User: Which surface of the BrnT family toxin from Nitrobacteraceae does this nanobody cover?

Target: MAEDNSDFELLAPNGFEWDDVKSDANLVKHGITFDDASEVFYGPIVIRKSTRNNEERWLAIGISHDRLMSVIFTRRNDLIRIISARRPRPDEKRAYRNASMGRSAQGKD

Starting binder: EVQLVESGGGVVQPGGSLRLSCAASGFTISNLFLYWYRQAAGIERELIAAIGALDSTRYVDSVKGRFTISRDNSENTMYLQMNSLRAEDTGLYYCATFAFTSGGQPRLYWGQGTLVTVSS

Predicted starting complex, target first:
């Protein structure tokens, strides 16, 4: 059985889903709707694995409306399911800064 | 094999135009989040344009009205049309995509970059 590259597939996220009640609660608690949180995927993001018991969850650290935020999400079929969104923790801010800083090439003369 | 390959970079005078291409192989770009970044000397890599699954686009202010991101699903290629180029647009331009692996892991994939130099 060959381990060929045709078995390596990328699955397009065809959009977002979330629980509207949870989005409303997140707005009250953190000042962030999940609609606003989804905007981080249109910009630079850092992705980390999040803690879970029975379900893999991921953390997207990025910017929406000029605010850095951490968006907890999982994959549901072909959708990004947003679970929560909050202000990033200090280590998450550092991770975002380090990734965006990268090791840039020196200037060209 | 998953690859993104940028092309179309070069030397152009201020006020000129270039069209960058980002050809994908090993996967289909339709519905993916696709990005253009640039990196000038001594500066962190910056996102300049994005296109999402519903063809919604976003641009940073410094390029809005001058640059246009698009994709051609039949050619499996994303484009960046750059007009009214300025010296500060000089840099290495990268394309990138966000997708899930078949195992459900989210990943960001990068191209190698194509150099754009705007000089008189």
């Amino acid at each position: 059985m060959a381990e060929d590259n045709s078995d390596f597939e990328l699955l397009a996220p065809n959009g977002f889903e979330w629980d509207d009640v949870k989005s409303d609660a997140n707005l009250v608690k953190h000042g962030i709707t999940f609609d606003d949180a989804s905007e981080v995927f249109y910009g630079p993001i850092v992705i980390r694995k999040s803690t879970r018991n029975n379900e893999e969850r991921w953390l997207a650290i990025g910017i929406s409306h000029d605010r850095l935020m951490s968006v907890i999400f999982t994959r549901r079929n072909d959708l990004i399911r947003i679970i929560s969104a909050r202000r990033p923790r200090p280590d998450e801010k550092r991770a975002y800064r380090n990734a965006s800083m990268g090791r840039s090439a020196q200037g060209k003369d | 094999e998953v690859q993104l390959v940028e092309s179309g970079g070069g030397v152009v005078q201020p006020g000129g135009s270039l069209r960058l291409s980002c050809a994908a192989s090993g996967f289909t770009i339709s519905n993916l989040f696709l990005y253009w970044y640039r990196q000038a000397a001594g500066i962190e890599r910056e996102l300049i344009a994005a296109i999402g699954a519903l063809d919604s686009t976003r641009y940073v202010d410094s390029v809005k009205g001058r640059f246009t991101i698009s994709r051609d699903n039949s050619e499996n290629t994303m484009y960046l049309q750059m007009n009214s180029l300025r010296a500060e647009d000089t840099g290495l331009y990268y394309c990138a995509t966000f997708a899930f692996t078949s195992g459900g892991q989210p990943r960001l994939y990068w191209g190698q970059g194509t150099l754009v130099t705007v000089s008189s």

Reply: It covers a largely hydrophobic surface: the target's loop from F8 to F16, helical F41 and Y42 with the loop after them, and strand residues including I47, W58, F73 and I80. All structures and outcomes here are computed, with a model scoring each interface, and none is measured. Numbering runs sequentially along each chain, without an antibody scheme. Each round starts from the template, the best design so far.

User: Round 1 changes the binder's G to A at position 26, F to T at position 98 and S to Y at position 102. What happens?

Reply: G26 grazes target F8. In CDR3, F98 sits among target P13, F41, I45, I47, F73 and I80, and S102 shares a backbone hydrogen bond with target E9. The modelled interface deteriorates sharply, leaving no reliable pose. Removing the well-surrounded ring is a plausible cause, though no replacement is isolated.

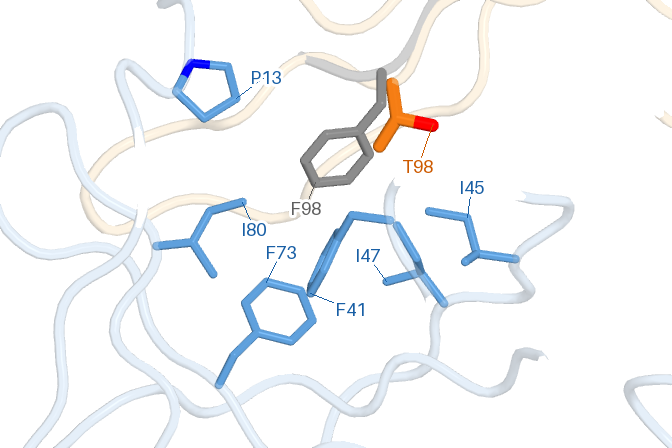
F to T at position 98 near target P13, F41 and F73, with the old side chain gray, the new one orange and target residues blue. Here and below, any dashes link polar atoms that lie close in one sampled model; the text counts only contacts that most of the models share.

User: What about round 2, F to T at position 33?

Reply: This CDR1 ring rests against target F16, F41 and Y42. The variant is far inferior by the score and cannot be placed with confidence. Threonine is probably too small and polar for that aromatic cluster.

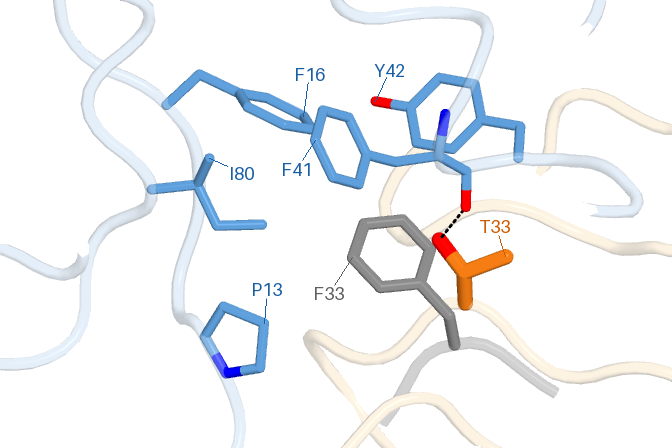
F to T at position 33, beside target F16, F41 and Y42.

User: And T to R at position 101 in round 3?

Reply: T101, in CDR3, only brushes target F8, E9, L11 and R75. The modelled interface deteriorates. The pose is uncertain, so nothing supports a salt bridge to target E9, and the long side chain may suit this loop poorly.

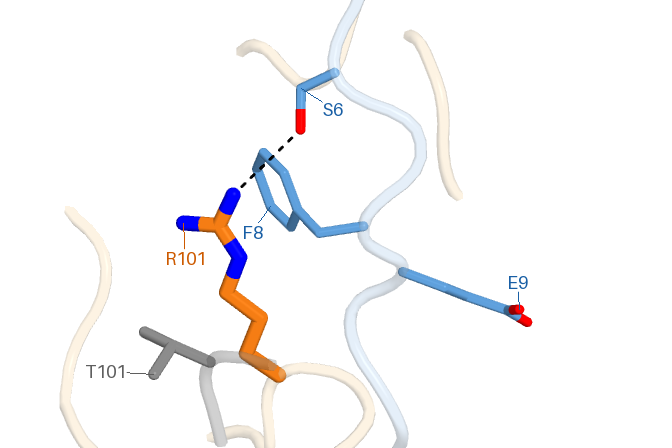
T to R at position 101, with target S6, F8 and E9.

User: Round 4 combines L to E at position 32, Y to R at position 35 and S to E at position 102.

Reply: In CDR1, L32 touches target A12 and Y35 hydrogen-bonds to the backbone of target F41, while S102 pairs with target E9. The result is much inferior by the score, with no dependable pose. New charges may be costly on this greasy surface, but their effects cannot be separated.

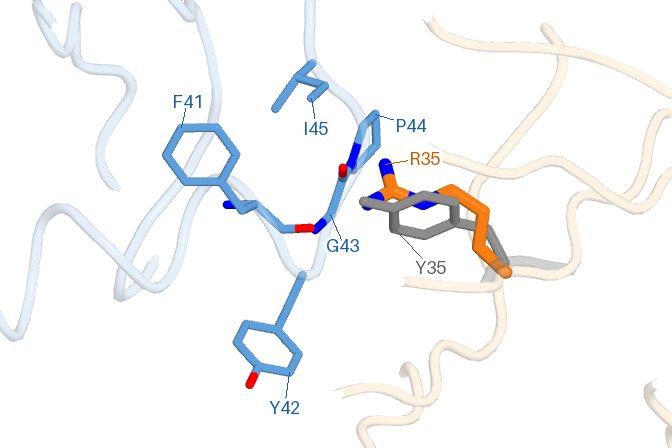
Y to R at position 35, near target F41, Y42 and G43.

User: How does round 5 fare, with Y to W at position 35, P to I at position 106 and R to G at position 107?

Reply: Y35 bonds to target F41. In CDR3, P106 nestles against target I47, W58 and F73, and R107 skims target F8. The modelled interface deteriorates greatly, and its geometry is unresolved. Losing the tyrosine hydroxyl could matter, as could loosening the loop by removing proline and adding glycine.

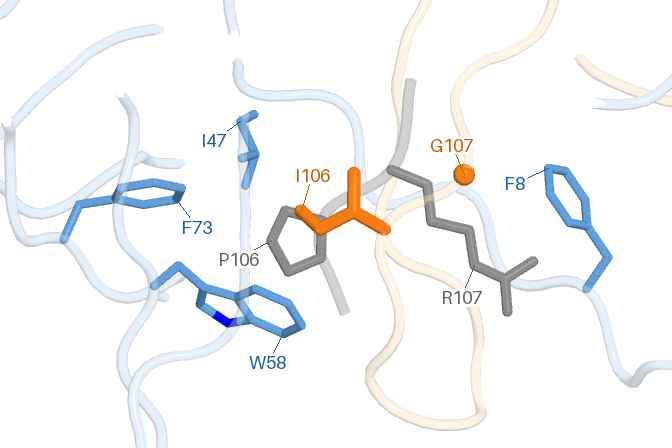
P to I at position 106 and R to G at position 107, with target F8, I47, W58 and F73.

User: Round 6 brings N to H at position 31, Y to R at position 35 and F to W at position 100.

Reply: N31 in CDR1 hydrogen-bonds to target N14, and Y35 to target F41. F100 in CDR3 pairs backbones with target L11 and leans on target P13, F73 and R75. By the score this variant is far inferior, and it has no trustworthy placement. Lost hydrogen bonds or an oversized ring might be responsible.

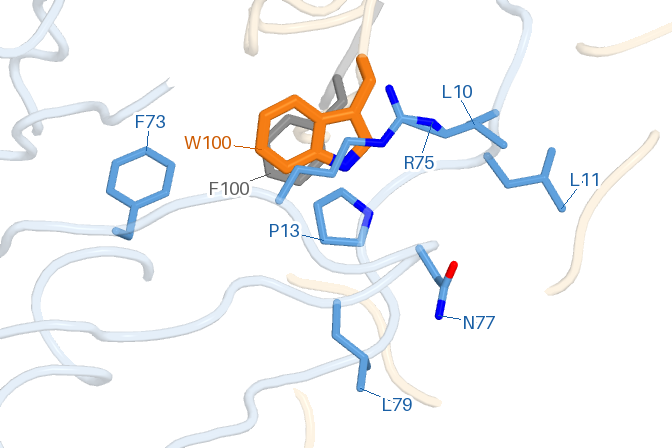
F to W at position 100, among target L11, P13, F73 and R75.

User: What does P to F at position 106 do in round 7?

Reply: The proline lies against target I47, W58 and F73. The modelled interface deteriorates, and no new contacts can be trusted. Hydrophobicity alone seems insufficient here, and proline's compact shape or backbone restraint probably matters.

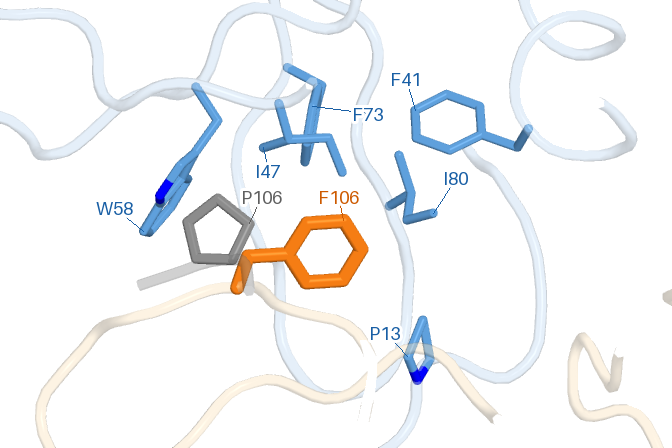
P to F at position 106, near target I47, W58 and F73.

User: And round 8, L to F at position 108?

Reply: L108, in CDR3, makes marginal contact with target I45. The score is essentially unchanged, so the template keeps leucine. The ring settles against target I45, but binder F98 loses that same partner and binder V2 loses target L10. The gain and losses may cancel.

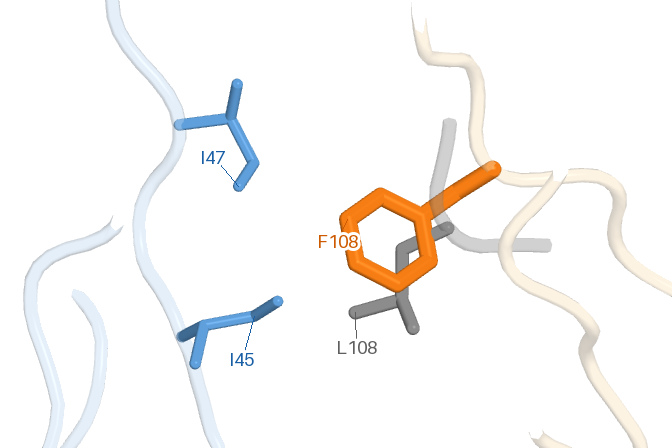
L to F at position 108, beside target I45 and I47.

User: Round 9 tries R to W at position 58, S to D at position 102 and P to Y at position 106.

Reply: R58 in CDR2 forms a salt bridge with target E39 and touches target Y42. S102 pairs with target E9, and P106 meets the target's strands. The modelled interface deteriorates severely, without a credible pose. An aromatic at 106 is already unfavorable alone, and aspartate near target E9 might add repulsion.

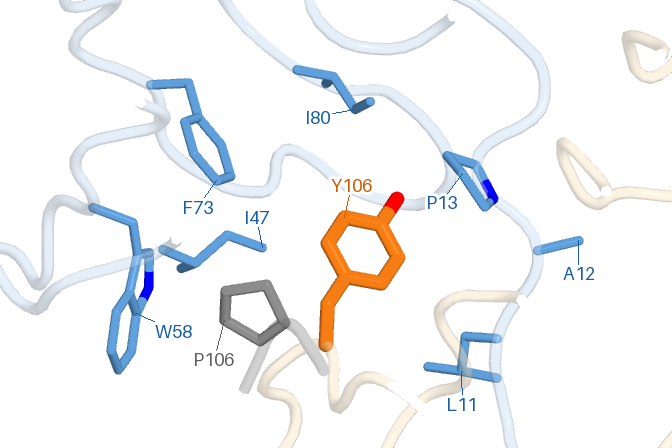
P to Y at position 106, with target I47, W58 and F73.

User: What of round 10, with F to L at position 27, F to W at position 100 and P to T at position 106?

Reply: F27 in CDR1 contacts target L10, while F100 and P106 both reach target F73 and its neighbors. This design is far inferior by the score, and its placement is unclear. Reshaping several hydrophobic contacts together probably spoils the fit, though none can be singled out.

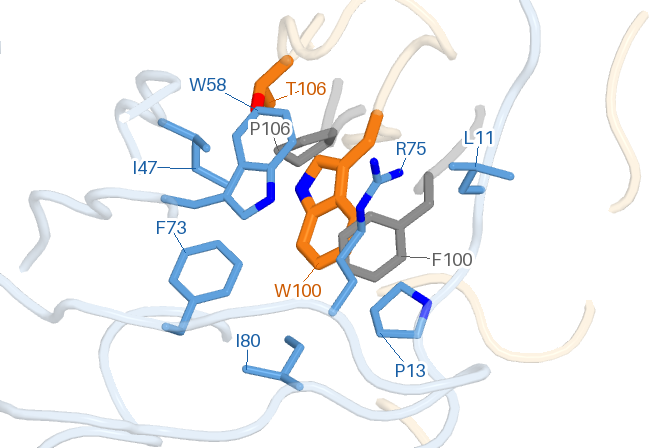
F to W at position 100 and P to T at position 106, near target P13, W58 and F73.

User: Round 11 has L to V at position 32, S to F at position 56 and R to E at position 58.

Reply: L32 touches target A12. In CDR2, S56 and R58 both meet target Y42, and R58 bridges to target E39. The modelled interface improves, and all three replacements enter the template. V32 keeps target A12, while F56 and E58 lie against target Y42, without the salt bridge. Phenylalanine may offer that tyrosine a broader face, and valine may fit more neatly, but the credit belongs to the set.

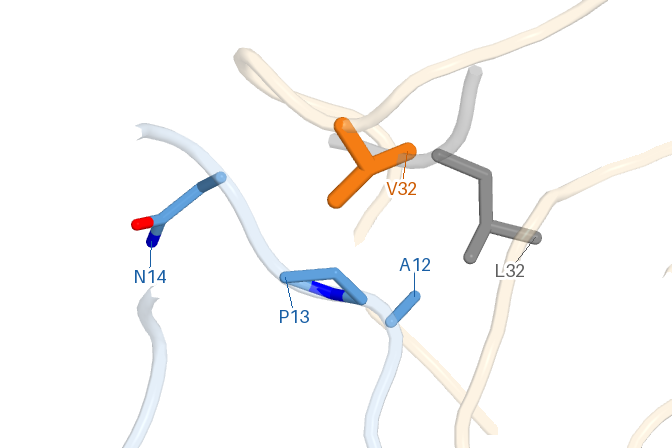
L to V at position 32, beside target A12, P13 and N14.

User: What follows from A to I at position 99 in round 12?

Reply: This CDR3 alanine touches target A12 in the template. The modelled interface deteriorates sharply, and no pose stands out. There is probably too little room against the target loop for a branched side chain.

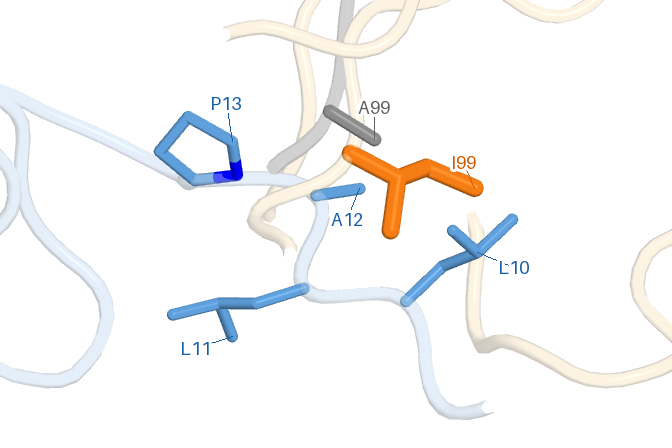
A to I at position 99, along target L10, L11, A12 and P13.

User: Round 13 applies T to R at position 101 to the current template.

Reply: Here T101 lightly touches target E9 and L10. The variant is far inferior by the score and lacks a reliable pose. Arginine is thus disfavored in both backgrounds, which threonine's sparse contacts do not explain.

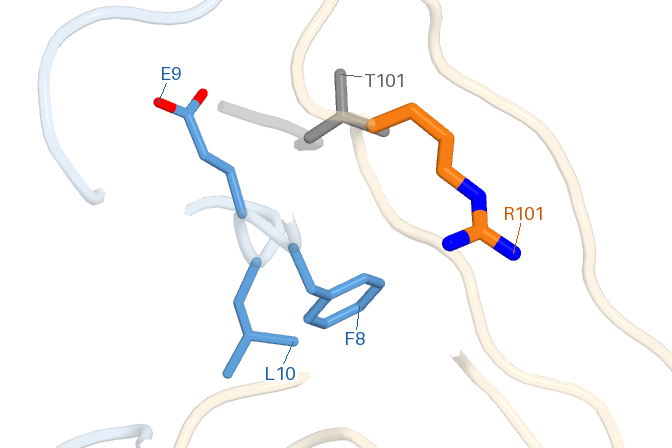
T to R at position 101, with target F8, E9 and L10.

User: And round 14, with I to R at position 51, G to R at position 52 and G to Y at position 103?

Reply: I51 and G52 in CDR2 graze target Y42, and G103 in CDR3 grazes target E56. The modelled interface deteriorates greatly, leaving the arrangement uncertain. The glycines may permit tight turns or close approach, and isoleucine may support the nanobody's fold, so any of these replacements could be at fault.

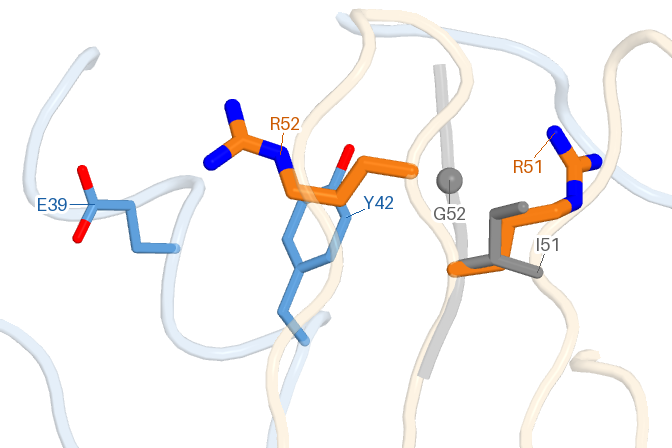
I to R at position 51 and G to R at position 52, near target E39 and Y42.

User: How about V to W at position 32 in round 15?

Reply: V32 sits against target A12. Tryptophan is much inferior by the score, with no convincing placement. Since both leucine and valine are accommodated, the indole probably exceeds the available space.

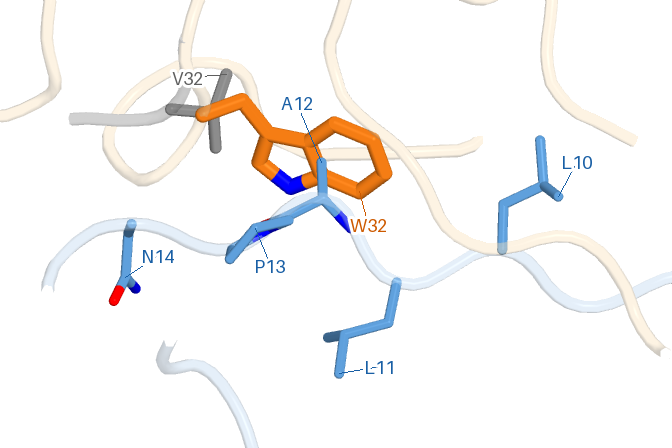
V to W at position 32, beside target A12, P13 and N14.

User: Round 16 is T to Y at position 101.

Reply: The threonine brushes target E9 and L10. The modelled interface deteriorates severely. The binder shifts, Y101 only skims target E9, and binder A99 loses target A12. Together with the arginine results, this suggests that bulk here disturbs how CDR3 lies along the target.

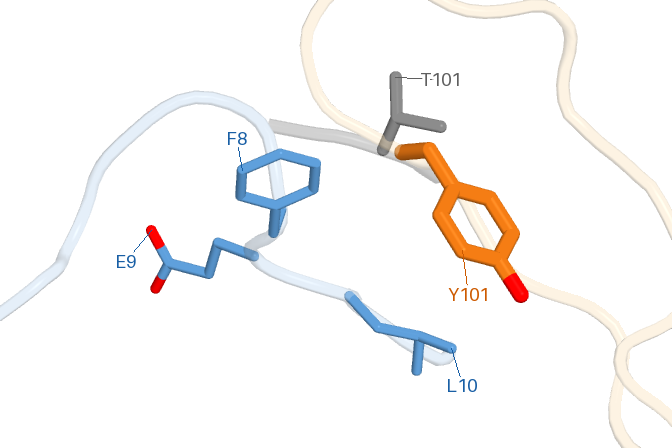
T to Y at position 101, near target F8, E9 and L10.

User: What happens in round 17, with G to K at position 52, G to A at position 104 and Y to I at position 109?

Reply: G52 just reaches target Y42. In CDR3, G104 just reaches target W58, and Y109 rests on target L10. The score puts this variant far below the template, and its pose is undetermined. Crowding at either glycine or loss of the aromatic contact could contribute.

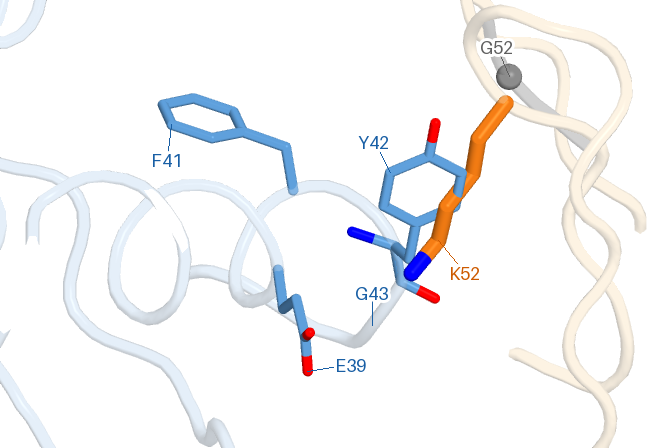
G to K at position 52, with target E39, F41 and Y42.

User: And R to F at position 107 in round 18?

Reply: In the template, this CDR3 arginine has no consistent target contact. The variant is superior by the score and becomes the template. F107 lies against target F8 and L10, and binder F100 gains target I80, although binder A99 loses target A12. The likely benefit is that a ring now covers hydrophobic surface that the charged side chain left unused.

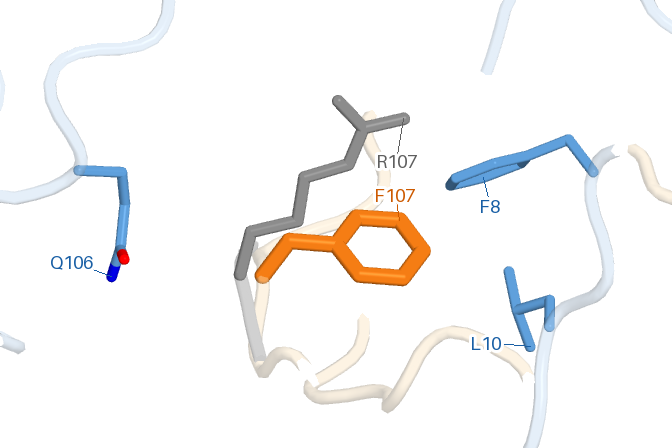
R to F at position 107, beside target F8 and L10.

User: Round 19 makes V to Y at position 32, A to P at position 53 and P to S at position 106.

Reply: V32 contacts target A12, P13 and N14, the backbone of A53 in CDR2 hydrogen-bonds to target Y42, and P106 meets target I47, W58 and F73. The modelled interface deteriorates sharply, with no dependable pose. Tyrosine may crowd the target loop, proline may disrupt the backbone bond, and serine may loosen CDR3, but the effects are not separated.

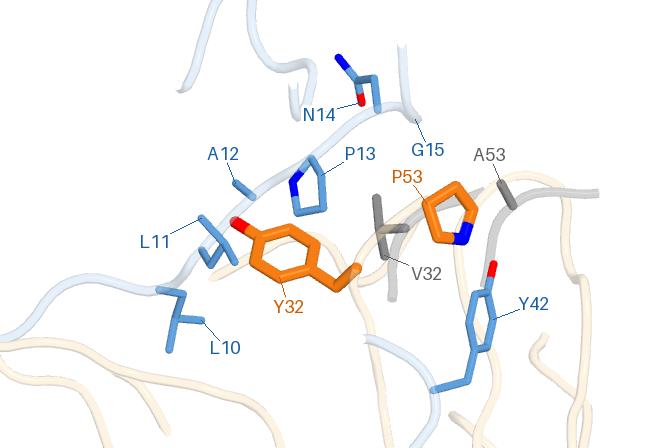
V to Y at position 32 and A to P at position 53, near target A12, N14 and Y42.

User: Which design is best overall?

Reply: The template from round 18, which carries L to V at position 32, S to F at position 56, R to E at position 58 and R to F at position 107. It is far superior to the start by the score, and its interface is predicted with confidence.

Final binder: EVQLVESGGGVVQPGGSLRLSCAASGFTISNVFLYWYRQAAGIERELIAAIGALDFTEYVDSVKGRFTISRDNSENTMYLQMNSLRAEDTGLYYCATFAFTSGGQPFLYWGQGTLVTVSS

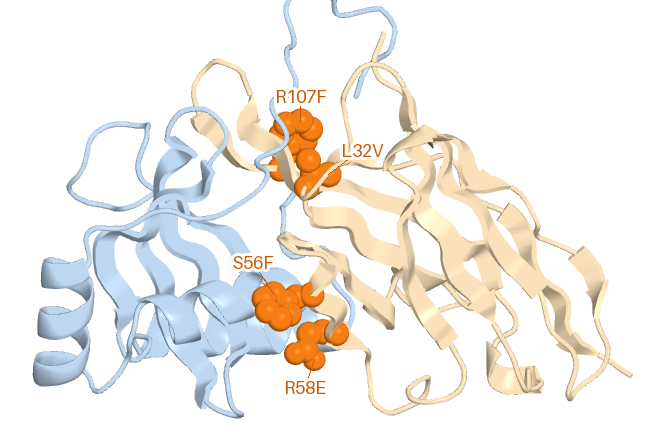
The whole final complex, with the target pale blue, the binder pale orange and side chains that differ from the start as orange spheres.

User: What does this target want from a binder?

Reply: The predictions favor aromatic rings over its hydrophobic patches: binder F33 against target F16 and Y42, binder F98 and F100 around target P13, F73 and I80, and binder F107 on target F8 and L10. Single replacements support F33 and F107, while the case for F98 and F100 rests on contacts and combined changes. So does the case for binder Y35, which bonds to the backbone of target F41. Binder F56 and E58, beside target Y42, are favored as a set with V32, and the starting salt bridge appears dispensable in that setting.

Between the rings, the predictions favor compact binder residues: valine or leucine at 32, alanine at 99, threonine at 101 and proline at 106. They disfavor added bulk at those positions, even where the existing contact is light. Less certainly, they argue against arginine at 35 and against replacing the glycines in CDR2 and CDR3.